# A nanobody against a multiphosphoryl transfer protein

A phenylalanine sits partway along a helix, with a glutamate about a turn away on either side. This mix of aromatic ring and negative charge belongs to our target, a multiphosphoryl transfer protein from Lentisphaerota, or possibly one domain of it. Every structure and outcome here is computed, and no affinity has been measured.

The target: MSKTTSGIFEIINERGFHARPASLFVQQACVFDSKITVRNEATGDHADGKSLMSLLMLAAARGTKLTIVAEGTDAEEALQFLGEMIAKGFDEE

The starting nanobody: EVQLVESGGGLVQAGGSLRLSCVASGIILSESRIAWYRQPPGNERDWVATIILDITVYADSVKGRFTVSRDNAKNTLYLQMNSLEPEDTATYYCWDAGNSIWGQGTLVTVSS

Backbone model:
């Protein structure tokens, strides 16, 4: 059954949501069937979570809160996994 | 042929612990997206936990109580369930996302 779920996550790594974190995010988001949407809460801009260029346009710096919305049969799994990546700071300082 | 076989279910009292196993053949678990799901009686299957590579994630309802681990040498996935509650009663399945293959399930009953 398709579900919609969302969560708010804060960018904690020093360099923010630059090319490497964005690439990792896309790589993992594409594993899931769900549609993934990311909103920069500071700017109101939104991005396709499966599009690298879309995510880079968010320009999300350290401290920025992102809302992730997942919609699909694996939405809860996708949200928790992607949220965990952000919570760990993409394993960056 | 891909097969997933769950075991370790049974009757346990609330507050107790149980460890489930999922033995895989035909796939390599360390290279797979493998999840635990559960189906409470009369309800839909709910996602419980997933492991991809070395990253584990959990549904909010089980976070802090359940732990997923993998033994690569035995190609076996484990679900350690602690502080069990009656609402954890369900048939537990492992699922391989890549091939859309479910195991047969193992029943866990938590009595109050």
């Amino acid at each position: 059954m398709s579900k919609t779920t969302s969560g708010i996550f804060e960018i904690i790594n020093e360099r923010g949501f630059h090319a490497r974190p964005a690439s990792l995010f896309v790589q993992q988001a594409c594993v899931f069937d769900s549609k993934i949407t990311v909103r920069n809460e500071a700017t109101g801009d939104h991005a396709d979570g499966k599009s690298l260029m879309s995510l880079l346009m968010l320009a999300a710096a350290r401290g920025t809160k992102l809302t992730i919305v997942a919609e699909g049969t694996d939405a809860e799994e996708a949200l928790q996994f992607l949220g965990e990546m952000i919570a760990k700071g993409f394993d960056e300082e | 042929e891909v097969q997933l076989v769950e075991s370790g279910g049974g009757l346990v009292q609330a507050g107790g612990s149980l460890r489930l196993s999922c033995v895989a053949s035909g796939i390599i678990l360390s290279e797979s997206r493998i999840a635990w799901y559960r189906q409470p009686p009369g309800n839909e299957r709910d996602w419980v936990a997933t492991i991809i590579l070395d990253i584990t994630v959990y549904a909010d309802s089980v976070k802090g109580r359940f732990t997923v681990s993998r033994d690569n040498a035995k190609n076996t996935l484990y679900l350690q369930m602690n502080s069990l509650e009656p609402e954890d009663t369900a048939t537990y399945y492992c699922w391989d996302a890549g091939n859309s293959i479910w195991g047969q399930g193992t029943l866990v009953t938590v009595s109050s």

Numbering runs sequentially along each chain, with no antibody scheme. Every edit is made to the binder, and each design is compared with the reference, the best design so far. We begin with the starting nanobody, which has no reliably modelled position on the target.

## CDR2 and its neighbouring loops

In which direction do R33P, I52V, I55M and Y58A shift affinity? Downward, by prediction. The design gives up a CDR1 charge and a CDR2 aromatic ring, but neither it nor the reference docks convincingly, so contacts cannot explain the drop.

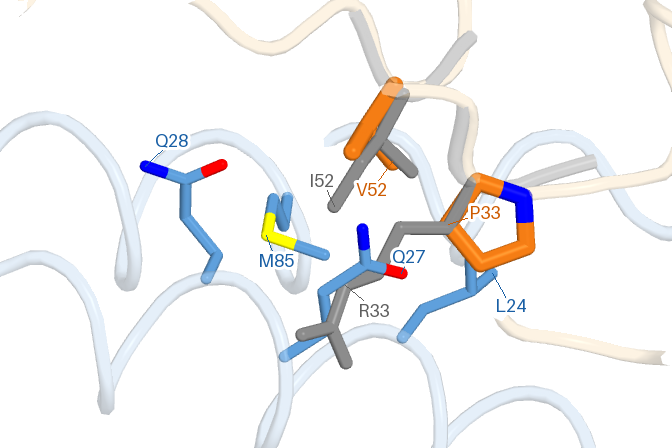
R33P and I52V on superposed designs near target L24, Q27, Q28 and M85, with old side chains gray, new ones orange and target residues blue. Only one of the repeated predictions is pictured each time, with dashes for its possible hydrogen bonds; some don't hold up in repeat predictions, and the text doesn't count them.

Do T50N, I52V, I55S and Y58L make the association less stable? Yes, the modelled association weakens. CDR2 becomes smaller and more polar overall, which may leave less nonpolar surface to bury, though the placement remains too uncertain to tell.

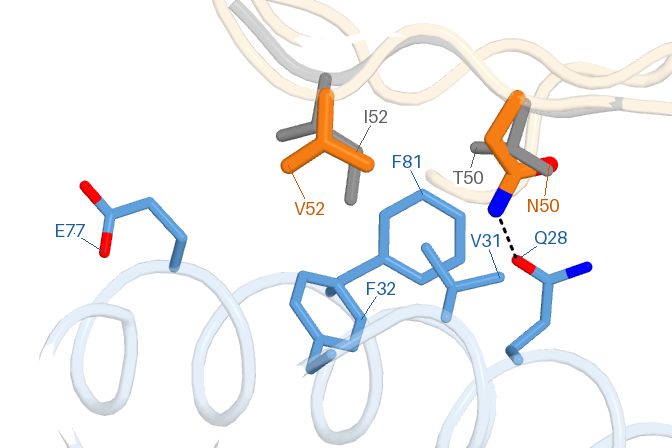
T50N and I52V on superposed designs, with target Q28, V31, F32, E77 and F81.

Does the nanobody bind better with I55T and V57P? No, it is expected to bind worse. Threonine adds a hydroxyl and proline restricts the backbone, and still no dependable complex emerges.

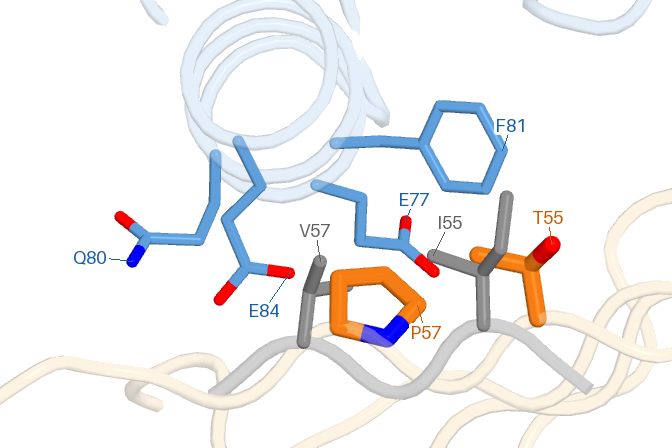
V57P and I55T, with target E77, Q80, F81 and E84.

Would T50I, I52F, I55F and V57I bind better or worse than the reference? Worse, according to the prediction. Every replacement is larger and hydrophobic, yet the docking stays unresolved. Simply adding greasy bulk to CDR2 does not appear to be enough.

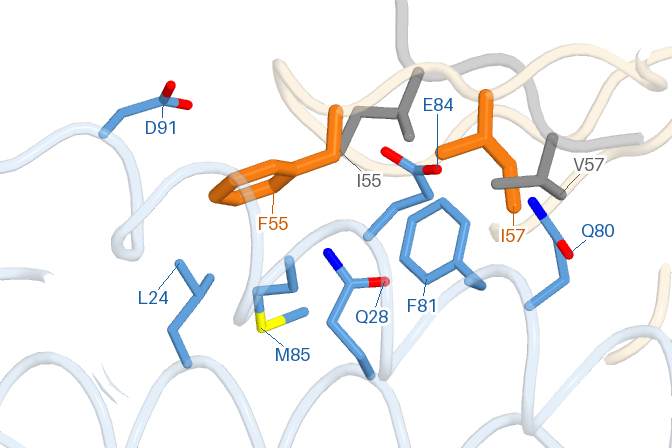
I55F and V57I, with target L24, Q28, Q80, F81, E84, M85 and D91.

Which way does affinity move with R33Y and I55L? It likely falls. An aromatic ring replaces a positive charge, and isoleucine gives way to its isomer. With no trustworthy contacts to read, we keep the starting sequence.

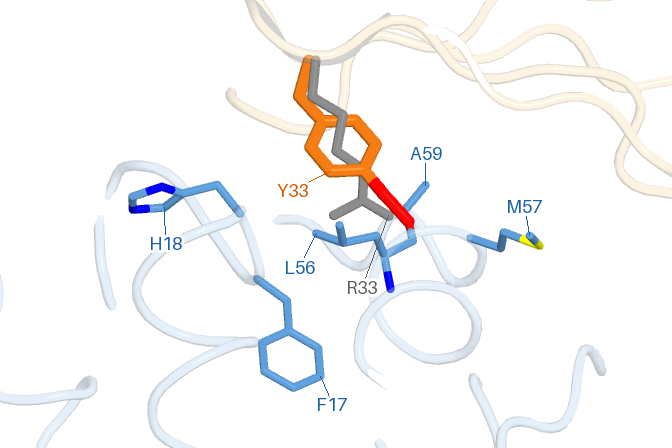
R33Y on superposed designs, with target F17, H18, L56, M57 and A59.

Do I52Y and G98R destabilize the association? No, it is predicted to become far more stable, and both edits enter the reference. The nanobody now has a well-defined placement, with its Y52 resting against the target's Q28 and F81. Tyrosine plausibly suits this spot, offering a ring to the aromatic partner and a polar tip near the amide. R98, in CDR3, makes no lasting contact, so Y52 is the likelier contributor, although the pair is not separated here.

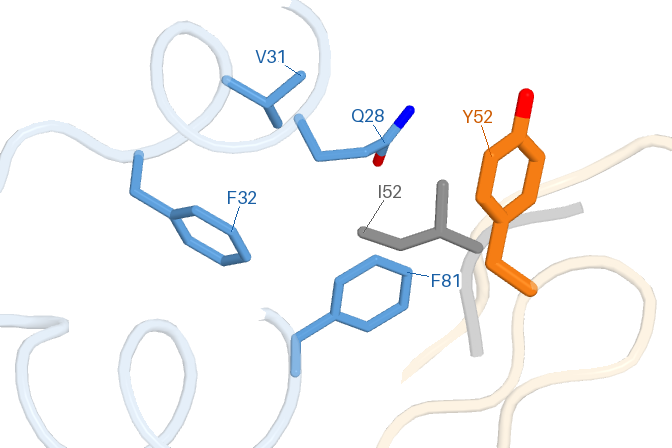
I52Y, with target Q28, V31, F32 and F81.

## The helical face around target E77 and F81

Do R33N and T50I improve binding? No, computed binding is far worse, and the placement becomes uncertain. In the reference, the binder's R33 lies against target V31 and F32 and forms a salt bridge with E77, while its T50 hydrogen-bonds to that same glutamate. Asparagine lacks the charge and reach, and isoleucine lacks the hydroxyl, so the likely cost is an acid stripped of its partners.

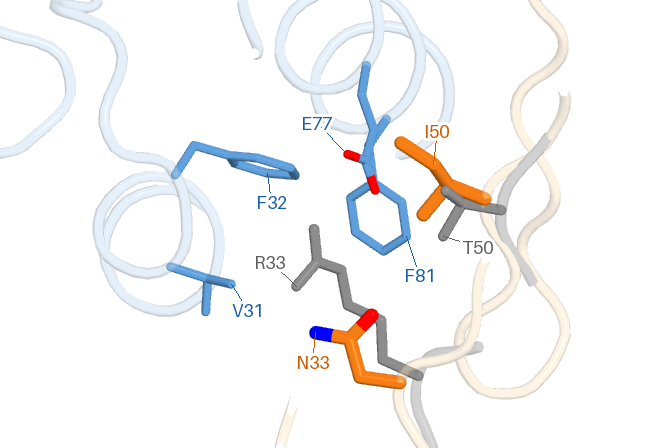
R33N and T50I on superposed designs, with target V31, F32, E77 and F81.

How would I55P with A59L compare with the reference? It is predicted to bind far worse, with no reliable docking. The binder's I55 had nestled among target F81, E84, M85 and K88, whereas its A59 only grazed E76. Proline may distort the loop and cover that patch poorly, but crowding by the larger leucine cannot be excluded.

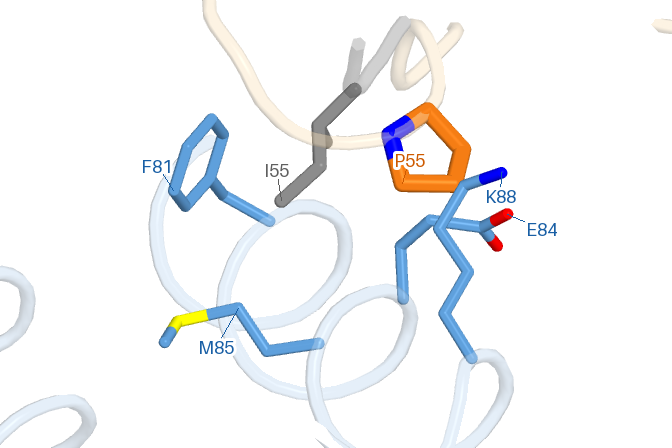
I55P on superposed designs, with target F81, E84, M85 and K88.

Where do Y52F and D54F send affinity? Down, in the model. The binder's F52 still packs against target Q28 and F81. Its D54 had sat near the like charge of target D91, and F54 instead packs against D91 and K88, with a backbone hydrogen bond to K88. That looks attractive, but the binder's I55 loses its contact with K88 and position 52 loses its hydroxyl. Either might offset the gains, and the contacts do not settle which.

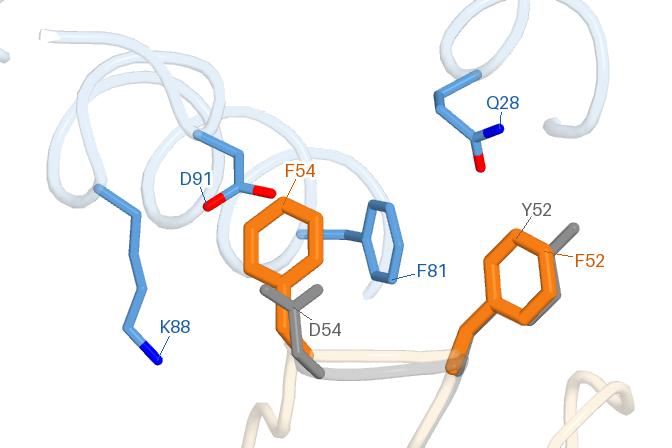
D54F and Y52F, with target Q28, F81, K88 and D91.

Is the complex less stable with T50K, Y52N, I55L and Y58L? Yes, far less by prediction, and its arrangement is no longer clear. Lysine might seem a good match for target E77, but it is much longer than the threonine that bonded there. The design also removes the ring beside target F81, reshapes the side chain at 55 and replaces Y58, which only brushed target Q80. No single edit can take the blame.

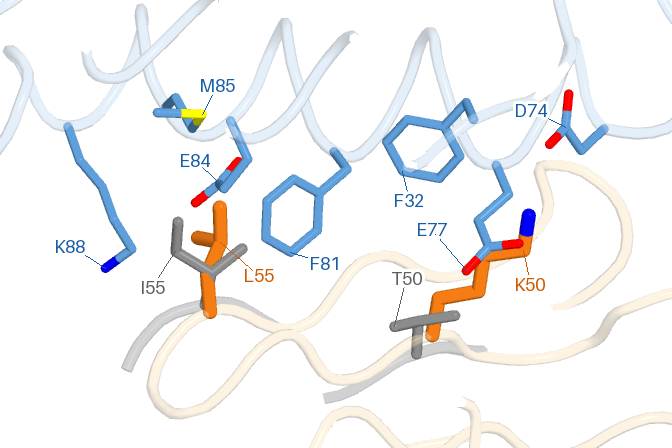
I55L and T50K on superposed designs, with target F32, D74, E77, F81, E84, M85 and K88.

Do Y52G and I55Y help the nanobody bind? No, expected binding drops sharply and the docking becomes unreliable. Glycine leaves no side chain to meet target Q28 and F81, and tyrosine may be too bulky where isoleucine lay between F81 and K88. Moving the ring along the loop does not seem to preserve its role.

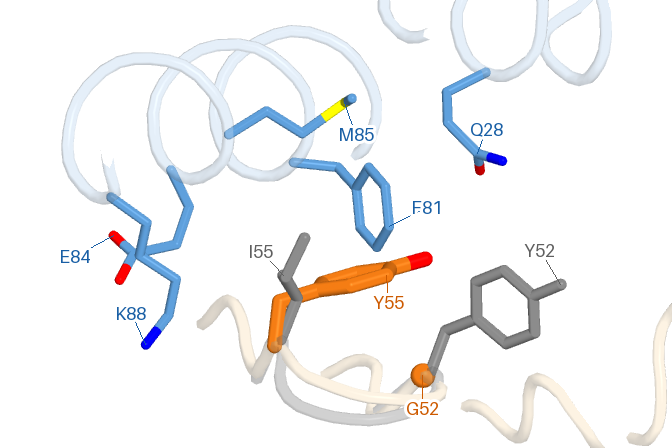
I55Y and Y52G on superposed designs, with target Q28, F81, E84, M85 and K88.

Is a design with R33I and V57I better or worse than the reference? Far worse, as modelled, and without a dependable placement. Isoleucine at 33 could in principle pack against target V31 and F32, but it cannot form the salt bridge to E77. The binder's V57 had fitted against target Q80, F81 and E84, where even an extra carbon might be unwelcome.

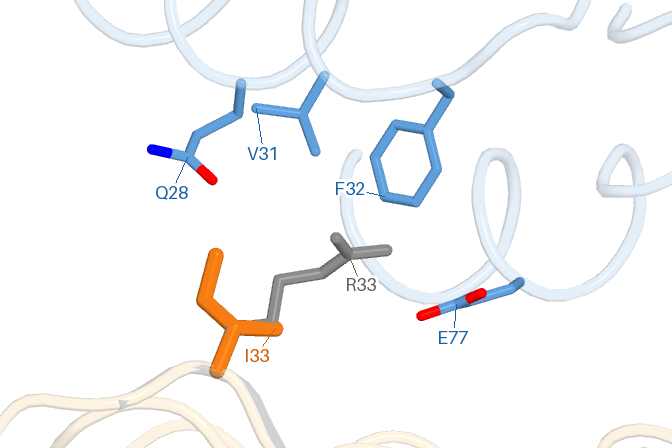
R33I on superposed designs, with target Q28, V31, F32 and E77.

In which direction do Y52M and R98G shift affinity? Neither; predicted affinity is about the same, and the reference keeps Y52 and R98. The binder's M52 holds on to target F81 and trades Q28 for V31 and F32. Its R33 gains a hydrogen bond to the backbone of target V31, its D54 no longer lies close to target D91, and its I55 loses target M85. Residue 98 makes no stable contact in either form. We can infer that neither an arginine at 98 nor a ring at 52 is essential.

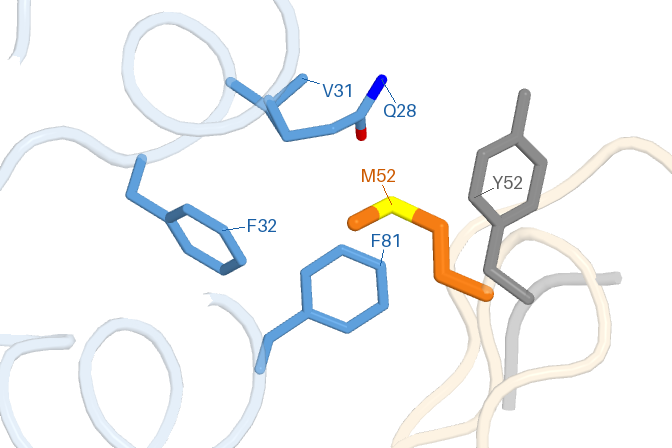
Y52M, with target Q28, V31, F32 and F81.

## CDR1, CDR3 and the CDR2 turn

Do E31S and S100D loosen the association? No, the computed association becomes more stable, and both edits are carried forward. Neither binder position touches the target consistently, before or after, so contacts do not explain the gain. An acid leaves CDR1 and another appears in CDR3, which could act indirectly through loop shape or charge distribution.

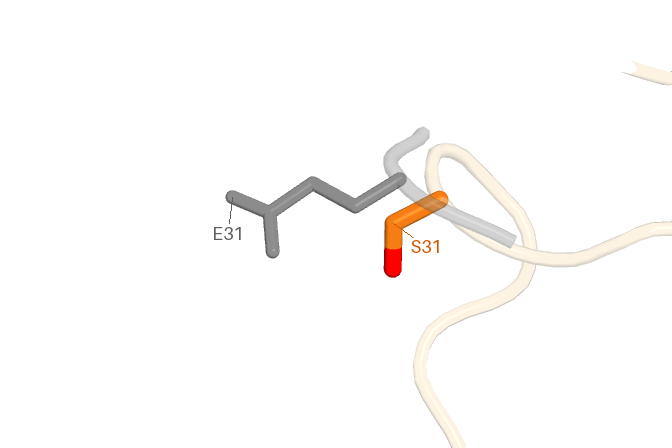
E31S, with no target residue close enough to be drawn.

Does binding improve with I34V, I55M, A97G and N99D? Yes, it is predicted to improve, and all four join the reference. Of these positions, only 55 is in steady contact. Isoleucine there met target F81, E84 and K88, while methionine meets F81, E84 and M85, and the binder's L53 now rests on target Q28. A flexible, unbranched chain may fit this patch better, but the other edits could contribute. Recall that I55M also appeared in the first design, which lacked Y52 and R33 and fared worse, so context seems to matter.

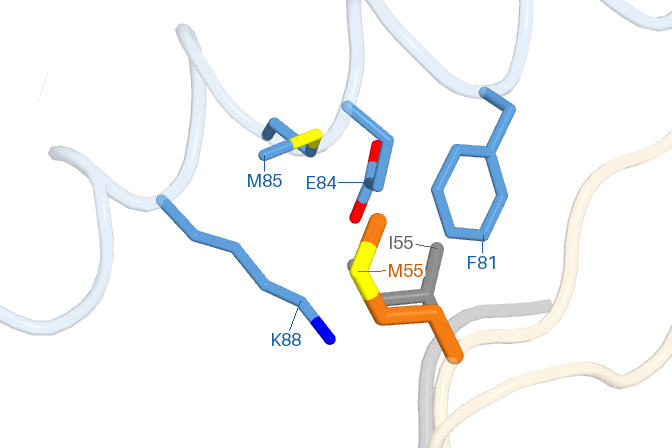
I55M, with target F81, E84, M85 and K88.

Would L53F with M55V bind better or worse than the reference? Far worse, the model suggests. The binder's F53 fails to keep leucine's contact with target Q28, and its V55 retains F81 but loses E84 and M85. Both replacements are hydrophobic, so the likely problem is shape: valine is too short to span the patch, and the larger ring finds no steady partner.

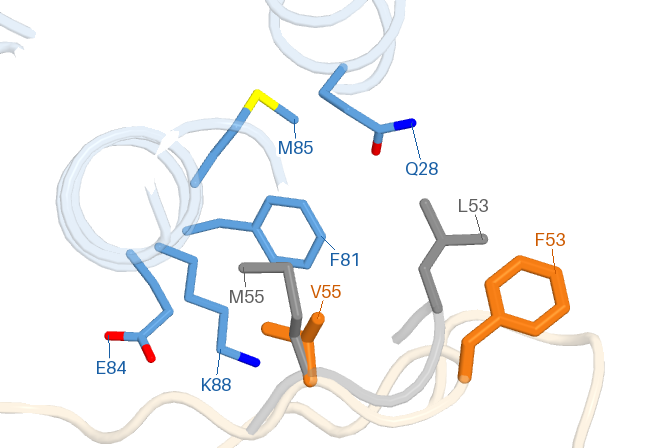
M55V and L53F, with target Q28, F81, E84, M85 and K88.

What happens to affinity with R33S, Y52H, D54H and V57R? It likely falls steeply, and the complex cannot be modelled with confidence. Serine gives up the salt bridge to target E77. Histidine replaces Y52, which in this reference hydrogen-bonds to target Q28 and packs against F81. Arginine puts a long, charged chain where valine sat against target Q80, F81 and E84. The binder's D54 had no lasting contact to lose, making the other edits the more obvious suspects.

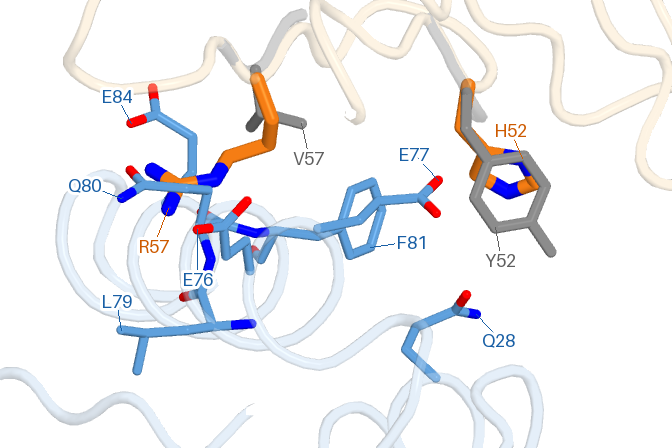
V57R and Y52H on superposed designs, with target Q28, E76, E77, L79, Q80, F81 and E84.

Do L53P and D54V make the association less stable? Yes, the predicted loss is large, and the nanobody shifts on the target. Its P53 loses target Q28, and its V54 only skims target V31. The binder's R33 leaves V31, F32 and E77, instead forming a salt bridge with the target's D33, hydrogen-bonding to T73 and packing against D74. The edits may reshape the CDR2 turn, with consequences that reach CDR1.

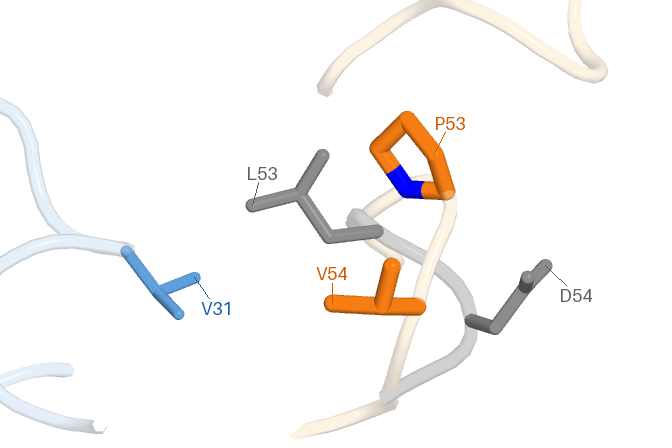
L53P and D54V on superposed designs, with target V31.

## The whole interface

The best design overall carries E31S, I34V, I52Y, I55M, A97G, G98R, N99D and S100D. It is predicted to bind far better than the starting nanobody, with a confidently modelled interface.

Its sequence: EVQLVESGGGLVQAGGSLRLSCVASGIILSSSRVAWYRQPPGNERDWVATIYLDMTVYADSVKGRFTVSRDNAKNTLYLQMNSLEPEDTATYYCWDGRDDIWGQGTLVTVSS

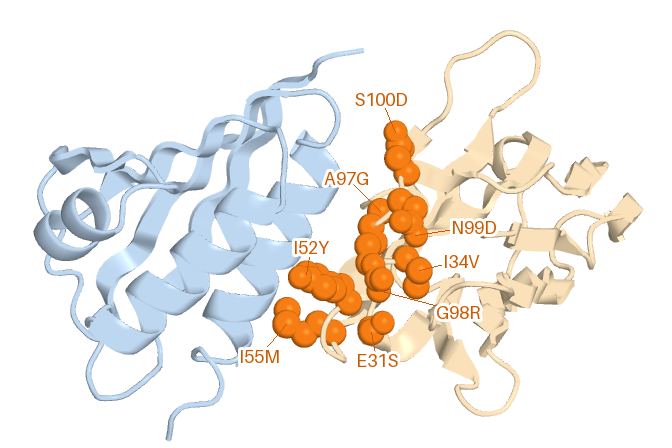
The whole final complex, with the target pale blue, the binder pale orange and side chains that differ from the start as orange spheres.

What does this target want from a binder? The predictions favor nonpolar cover for its F81, supplied by binder positions 52, 55 and 57. At 52, tyrosine also bonds to target Q28, and methionine looks a workable alternative. At 55, methionine reaches target E84 and M85, while a compact valine suits 57. Leucine at 53 adds packing against target Q28.

They also favor polar partners for target E77: arginine at binder position 33, which packs against target V31 and F32 as well, and threonine at 50. The framework extends the interface. The binder's W47 lies against target E76, E77 and Q80, its D60 and K63 hydrogen-bond to Q80, its D46 forms a salt bridge with K3, and its E44 touches M1. These framework roles are never tested by an edit.

Because the edits come in groups, the cautions are inferences. The predictions argue against replacing R33, T50 or V57, against very small side chains at 52, and against proline or indiscriminate bulk in CDR2. They favor side chains whose length and shape match the helical face, with its central ring covered and its E77 paired.